# Mutating a nanobody against a Clostridioides difficile ROK regulator

The target is a ROK family transcriptional regulator from Clostridioides difficile, and the sequence here may cover just one domain. The site spans helices, loops and a strand, mixing acidic side chains with hydrophobic ones.

Target sequence: MKNIVGKSQTIKKVNEDLIKNIIKNEGPITKLEISSITELSLATVNKIVEQLALKNEVKVSGLSESTGGRRAQLFEINANLEHIIALYYYRNYCIGVVANLLGEIIYQEKFNIRMDTY

Starting binder, a 124-residue nanobody (VHH): QVQLVESGGGLVQAGGSLRLSCAASRRISDFFYMAWFRQAPGKEREFVAKIKSLSGVTTYGDSVKGRFTISRDKGKNTVYLQMDSLKPEDTAVYYCAARDYRSPSRNGFSADYWGQGTQVTVSS

The two are predicted to dock like this:
Amino acid sequence: MKNIVGKSQTIKKVNEDLIKNIIKNEGPITKLEISSITELSLATVNKIVEQLALKNEVKVSGLSESTGGRRAQLFEINANLEHIIALYYYRNYCIGVVANLLGEIIYQEKFNIRMDTY
Amino acid sequence: QVQLVESGGGLVQAGGSLRLSCAASRRISDFFYMAWFRQAPGKEREFVAKIKSLSGVTTYGDSVKGRFTISRDKGKNTVYLQMDSLKPEDTAVYYCAARDYRSPSRNGFSADYWGQGTQVTVSS
């Protein structure tokens, strides 16, 4: 039972990560464009994008060009939902950076450290 | 097989305007986006603008934002670049480009097909 549930969760995670990465790299983007890129059904893309939006990982950023009356929602990554902390060690100091989900550095600090056991 | 043919290049005075056209051998809707790039002598190719075929979403390079406008004619296989307030720094060969839906995911500003380019020269 756990292996079957684990495999289903892994497939859902893979598709979610794929769609999130496309929105990150290609946003603002519509669900139909995502469906065309991924070859996932529009129903699948809609479900995953709605799940990402409920978790505030993506957001609606506007409407597409009109194609005869109805405009599709455009999606983007929510750049400031979470931040990434990266540490870079160099000799006697560490450089810490805080970046948003678009890779923009919003804070950076240098710390002096001792690397005695080296 | 995809062919992209640029036209509308030429010599223009600083402050002037020029409109480039790109005719595609396939429907524009068959591509994820169409784009313009440029390359000045001795410099790397620079992204200028792109337009997503279905949604019409546009993206511009920082050096041309507010001065250039990319558009397409949905009834034709043609993409345009309207270039206003031209500067000598805009002098380059301008390339039309297109990206397939099925190409591998990339960081931003890539293309699968390229035209031969058209020269734009902006005199001071």
């Amino acid at each position: 039972m756990k292996n079957i549930v684990g495999k289903s969760q892994t497939i859902k995670k893979v598709n979610e990560d794929l769609i999130k990465n496309i929105i990150k790299n290609e946003g603002p983007i519509t669900k139909l464009e995502i469906s065309s890129i991924t070859e996932l059904s529009l129903a699948t893309v809609n479900k995953i994008v709605e799940q990402l939006a409920l978790k505030n990982e993506v957001k609606v950023s506007g409407l597409s060009e009109s194609t005869g009356g109805r405009r599709a929602q455009l999606f983007e990554i929510n750049a400031n939902l979470e931040h990434i902390i990266a540490l870079y060690y160099y000799r006697n100091y560490c450089i810490g950076v805080v970046a948003n989900l678009l890779g923009e550095i919003i804070y950076q600090e240098k710390f002096n450290i001792r690397m005695d056991t080296y | 097989q995809v062919q992209l043919v640029e036209s509308g290049g030429g010599l223009v005075q600083a402050g002037g305007s020029l409109r480039l056209s790109c005719a595609a051998s396939r429907r524009i809707s068959d591509f994820f986006y169409m784009a313009w790039f440029r390359q000045a002598p001795g410099k790397e190719r620079e992204f200028v603008a792109k337009i997503k075929s279905l949604s019409g979403v546009t993206t511009y390079g920082d050096s041309v934002k507010g001065r250039f406008t990319i558009s397409r004619d949905k009834g034709k296989n043609t993409v345009y670049l309207q270039m206003d307030s031209l500067k000598p720094e805009d002098t380059a060969v301008y390339y039309c480009a297109a990206r397939d839906y099925r190409s591998p995911s990339r960081n931003g500003f890539s293309a699968d097909y390229w035209g031969q380019g058209t020269q734009v020269t902006v005199s001071s």

Numbering runs sequentially along each chain, without an antibody scheme. All structures and outcomes here are model predictions, not experimental measurements.

At the start, binder K50 (CDR2) and R99 (CDR3) form salt bridges with target E26, and framework R72 pairs with target E65. Binder F32 (CDR1) rests against target E26, I29, E33 and I37. Each variant is built from the best design so far and compared with it.

## 1. S55Y/V57A

Is S55Y/V57A at least as good as the starting design? No, it is predicted to fall far short.

In the starting CDR2, S55 hydrogen-bonds to target E33 through its side chain and backbone, and pairs backbone to backbone with target E65. Binder V57 lies against target P28 and L74. The variant has no reliable pose. Tyrosine may crowd the site and alanine may lose packing, but this pair cannot separate those effects.

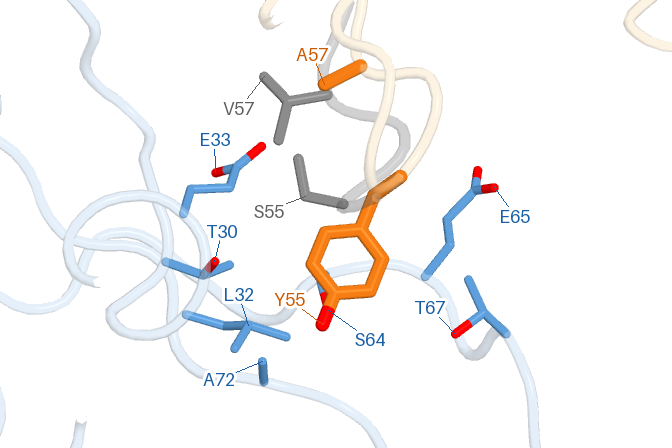
S55Y/V57A near target E33, S64 and E65, with old side chains gray, new ones orange and target residues blue. In every panel, a dashed line is a polar contact in that particular model; some don't hold up in repeat predictions, and the text doesn't count them.

## 2. L54V/G56D

What does L54V/G56D do to target engagement? It is predicted to weaken it greatly.

In CDR2, L54 sits against target L32 and E33, while G56 grazes target E65. The variant cannot be placed with confidence. Aspartate near that glutamate could cause repulsion, and valine has less reach than leucine, so either mutation may contribute.

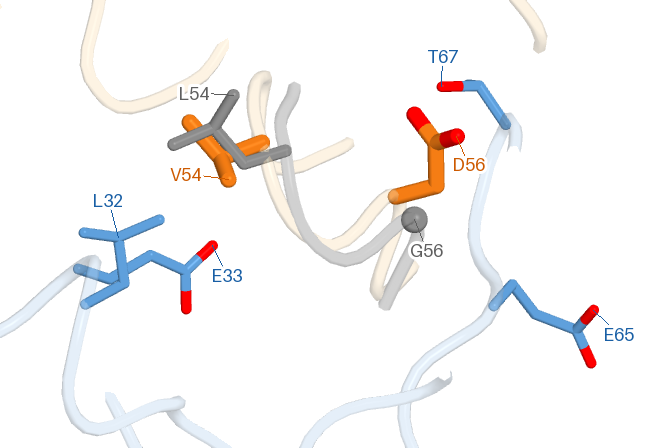
L54V/G56D with target L32, E33, E65 and T67.

## 3. L54W

Does L54W compromise binding? Yes, predicted binding is weaker.

The binder's leucine contacts target L32 and E33, whereas tryptophan settles against target T30 and A72. The larger ring finds a place, but its new contacts apparently do not make up for the old ones in this design.

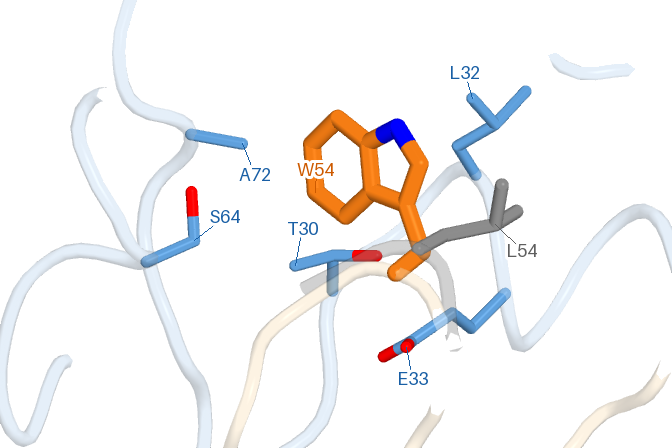
L54W among target T30, L32, E33 and A72.

## 4. L54Y/Y101N

Is binding better after L54Y/Y101N? No, it is predicted to be worse.

Binder Y54 keeps leucine's contacts with target L32 and E33 and adds T30. In CDR3, N101 hydrogen-bonds to target S36, replacing the packing of Y101. Binder K52 also gains packing against target E26. Losing the ring at 101 might outweigh these gains, though neither mutation is tested alone.

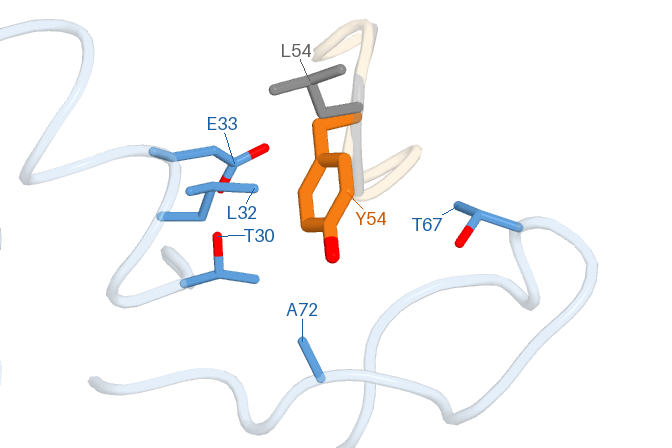
L54Y beside target T30, L32 and E33.

## 5. S55R

Does S55R measure up to the best design so far? No, it falls well below it in the prediction.

With no dependable pose, nothing shows what replaces serine's hydrogen bonds to target E33 and E65. A positive charge might seem suited to these acidic neighbours, but arginine is probably too large for the space.

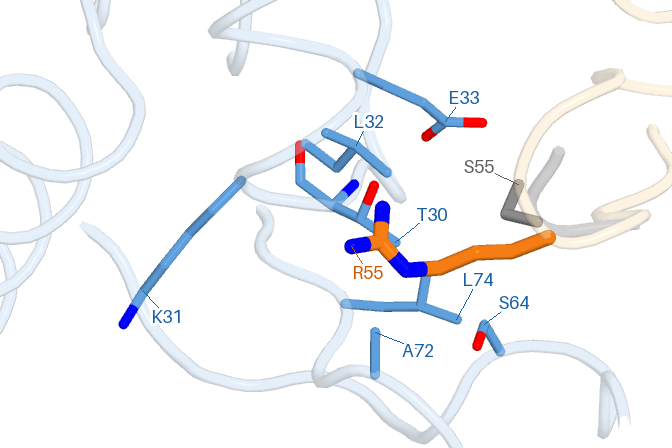
S55R overlaid on the earlier design's pose, near target T30, E33, S64 and L74.

## 6. S55E

How should S55E affect engagement? Much weaker engagement is expected.

Again, the bonds from binder S55 to target E33 and E65 give way to an uncertain placement. Glutamate could be repelled here, but since arginine also fares badly, size or the loss of serine's bonding geometry is the likelier shared cause.

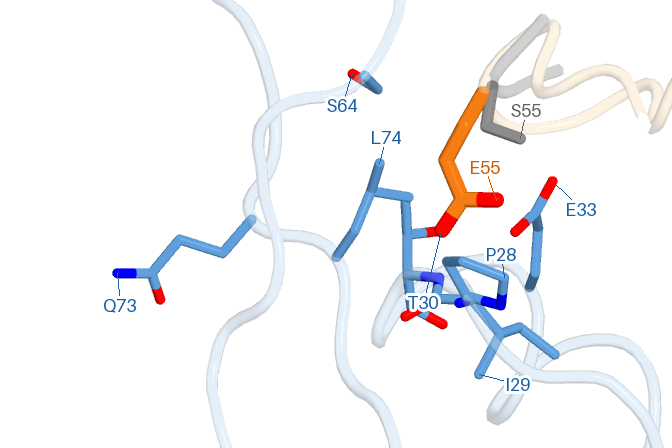
S55E overlaid on the earlier design's pose, near target P28, T30, E33 and L74.

## 7. K52Y/N107L

Does K52Y/N107L harm binding? Yes, severely, according to the prediction.

K52 in CDR2 hydrogen-bonds to the backbone of target E26 and P28, while N107 in CDR3 has no lasting target contact. No trustworthy pose emerges for the variant. Losing the lysine's amino group is a plausible cause, although an effect of N107L on loop shape remains possible.

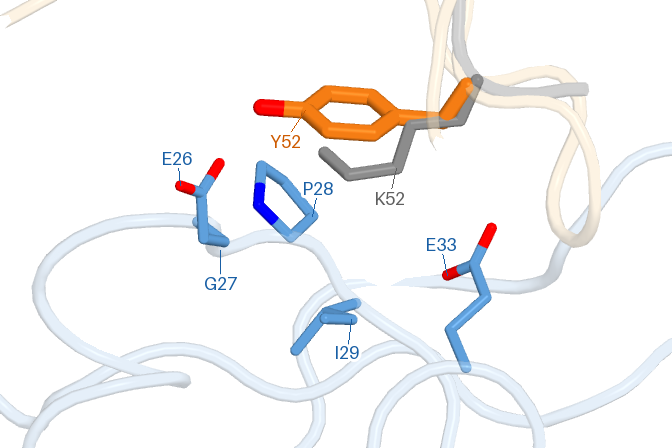
K52Y overlaid on the earlier design's pose, beside target E26, G27, P28 and I29.

## 8. L54K

Does L54K improve binding? No, predicted binding is about unchanged, and leucine stays.

Leucine's packing against target L32 and E33 gives way to glancing lysine contacts with target E33, S36 and T67. That packing may be dispensable, or a positive charge near target E33 may offset its loss.

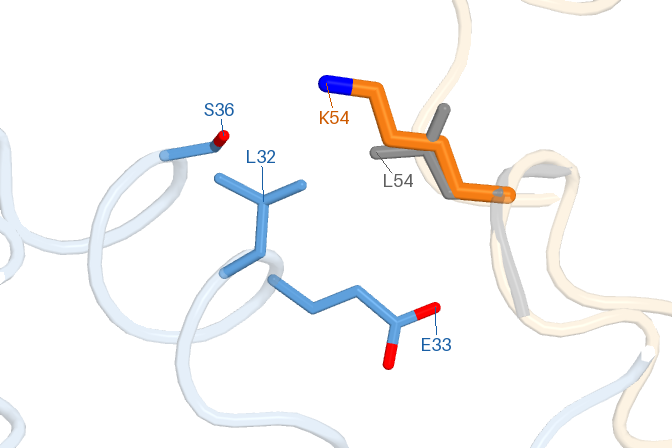
L54K with target L32, E33 and S36.

## 9. K52T/R102N

Can K52T/R102N match the best design so far? No, it is predicted to miss by a wide margin.

The pair removes the lysine that bonds to the backbone of target E26 and P28, along with a CDR3 arginine that packs and forms a salt bridge with target E39. The resulting pose is unreliable. Threonine probably lacks lysine's reach, and losing positive charge may hurt at this acidic site, but neither mutation is isolated.

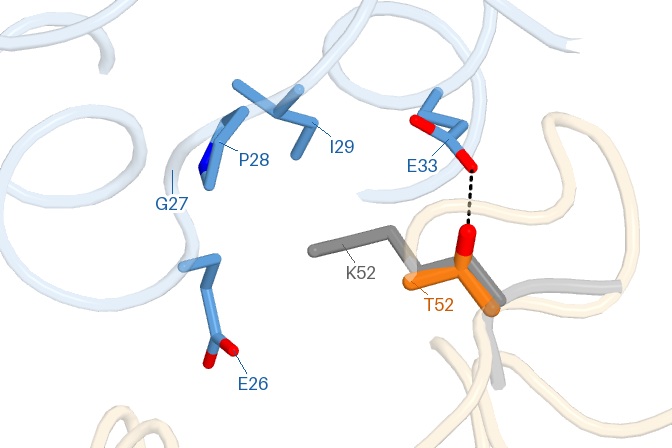
K52T near target E26, P28, I29 and E33.

## 10. S55Y

What happens to engagement with S55Y alone? It is predicted to drop sharply.

Serine bonds to target E33 and E65, while the tyrosine variant has no convincing pose, even with binder V57 intact. S55Y is therefore enough to produce a loss like that of variant 1, probably through crowding. The effect of V57A remains unknown.

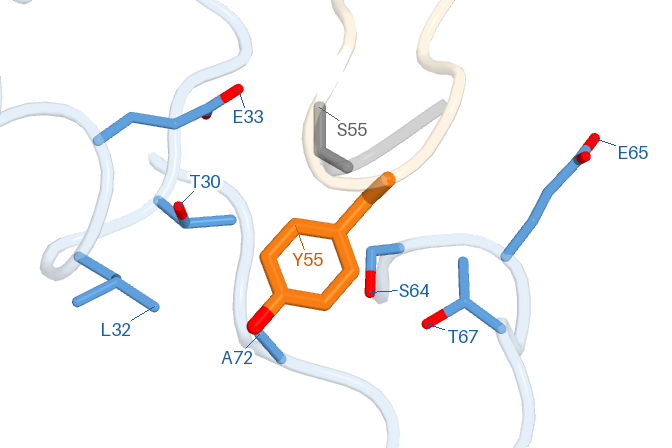
S55Y among target T30, E33, S64 and E65.

## 11. G108S

Does G108S compromise binding? No, it improves predicted binding and is carried forward.

G108 in CDR3 only brushes target N25 and E26. Serine adds a hydrogen bond to the backbone of target N25. Its small hydroxyl-bearing side chain seems to turn a loose approach into a specific contact without needing much room.

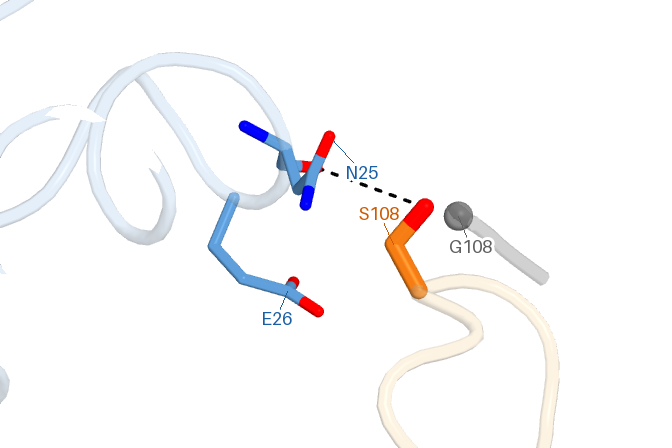
G108S beside target N25 and E26.

## 12. L54W

With S108 in place, is binding better after L54W? No, it is again predicted to be worse.

In the best design so far, binder L54 only skims target E33 and T67. Tryptophan lies against target T30, L32, E33 and A72. Packing increases, so the contacts do not explain the decline.

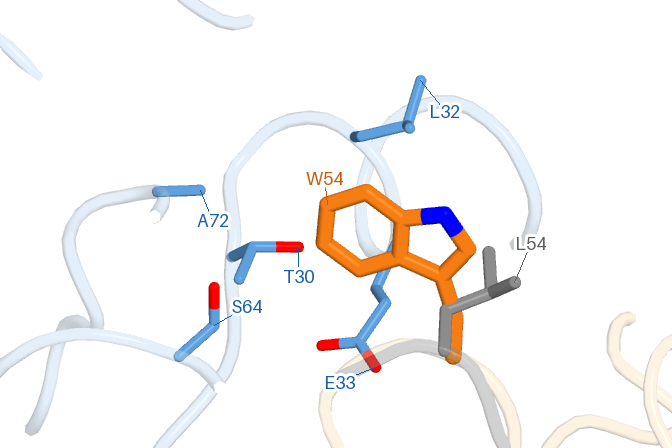
L54W with target T30, L32, E33 and A72.

## 13. Y33E/L54W

Does Y33E/L54W hold its own against the best design so far? No, it is predicted to do far worse.

Binder Y33 in CDR1 lightly touches target E26. Glutamate there brings like charges together, and the salt bridge from binder K50 to target E26 disappears. Binder W54 replaces leucine's faint contacts with packing against target L32 and E33. Because L54W alone costs less, the extra damage probably comes from repulsion at target E26.

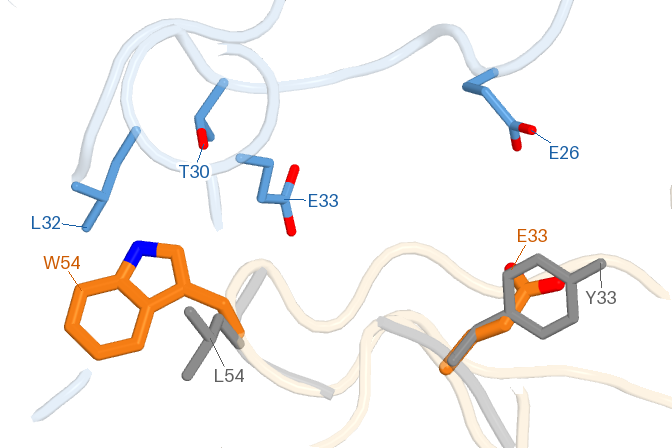
Y33E/L54W near target E26, T30, L32 and E33.

## 14. Y101F

What does Y101F mean for engagement? Little or no change is predicted, and the variant is not adopted.

Tyrosine and phenylalanine at binder position 101 both rest against target S36 and I37. The ring appears to supply the contact, with little net contribution from the hydroxyl in this design.

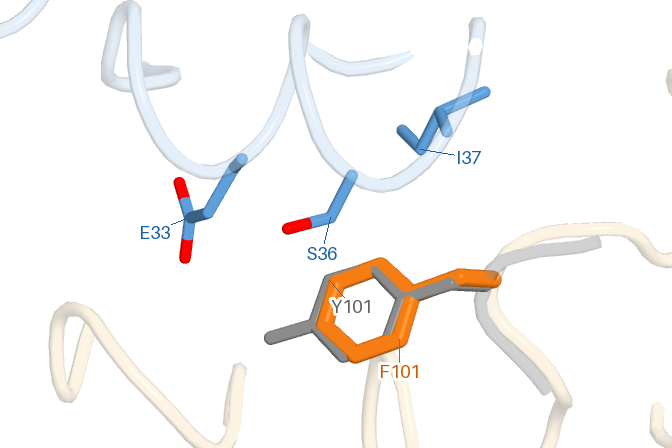
Y101F beside target E33, S36 and I37.

## 15. L54W/Y101F

Does L54W/Y101F weaken binding? No, predicted binding improves, and both mutations join G108S in the best design so far.

Where leucine grazes target E33 and T67, binder W54 packs against target L32, E33 and S36. Binder F101 keeps its contacts with target S36 and I37 and adds E33. Alone, L54W is unfavorable and Y101F neutral, so the gain depends on the combination. Both rings now meet target E33 and S36, suggesting that removing the hydroxyl lets them fit together along this helix.

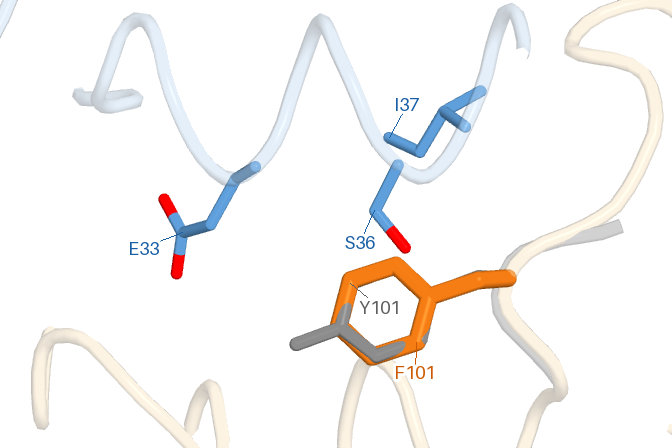
Y101F with target E33, S36 and I37.

## 16. S55N

Is binding stronger after S55N? No, it is predicted to be much weaker.

Asparagine keeps a side-chain hydrogen bond to target E33, bonds to the backbone of target P28, and packs against target E33 and L74. Binder R102 also gains a bond to the backbone of target S36. However, the bonds from the binder backbone at 55 to target E33 and E65 vanish, as does the packing of binder F32 against target E33. Even modest extra bulk seems to displace CDR2.

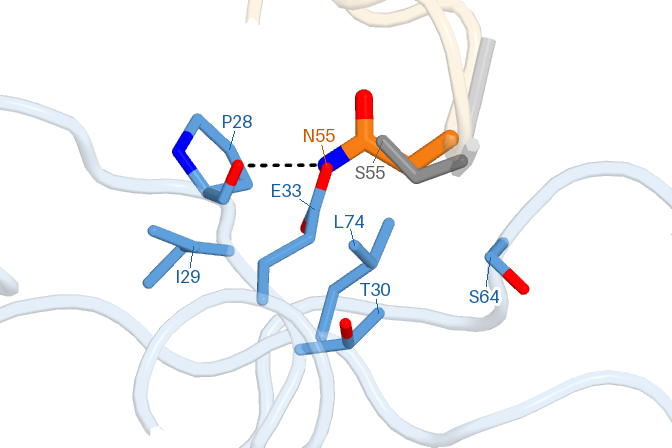
S55N among target P28, E33, S64 and L74.

## 17. R102S

Is R102S at least as good as the best design so far? Yes, it is predicted to roughly match it, though it is not carried forward.

By now binder R102 lacks its starting salt bridge and merely brushes target I37. Serine makes similarly faint contact with target E39, while binder S108 loses its packing against target N25. Position 102 appears peripheral in this design.

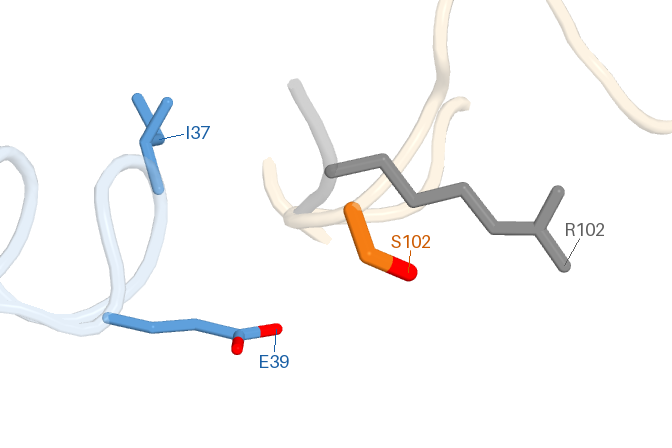
R102S near target I37 and E39.

## The resulting design

The best design overall is L54W/Y101F/G108S, from variant 15. It is predicted to bind better than the starting nanobody, with moderate confidence in the modelled interface.

Final sequence: QVQLVESGGGLVQAGGSLRLSCAASRRISDFFYMAWFRQAPGKEREFVAKIKSWSGVTTYGDSVKGRFTISRDKGKNTVYLQMDSLKPEDTAVYYCAARDFRSPSRNSFSADYWGQGTQVTVSS

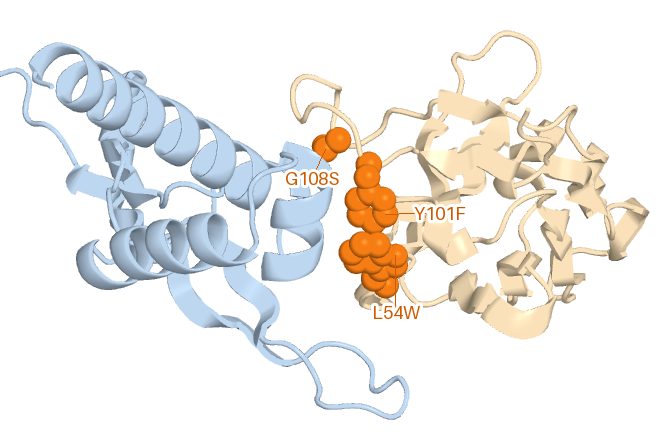
The whole final complex, with the target pale blue, the binder pale orange and the side chains changed by L54W/Y101F/G108S as orange spheres.

## What this target wants from a binder

The predictions favor serine at binder position 55, where its small size seems to let the backbone bond to target E33 and E65. The favored design also meets the target's glutamates with positive charge: binder K50 and R99 at target E26, and binder R72 at target E65. Binder K52 bonds to the target backbone and looks worth keeping, though it is changed only in paired mutations.

Along the target helix from L32 to I37, the predictions favor binder W54 and F101 together. Binder F32 and V57 supply further hydrophobic packing, and a small polar serine at 108 suits target N25. Position 102 tolerates either arginine or serine in the final design.

The predictions argue against larger side chains at binder position 55, an acidic residue at binder position 33 beside target E26, and W54 without F101.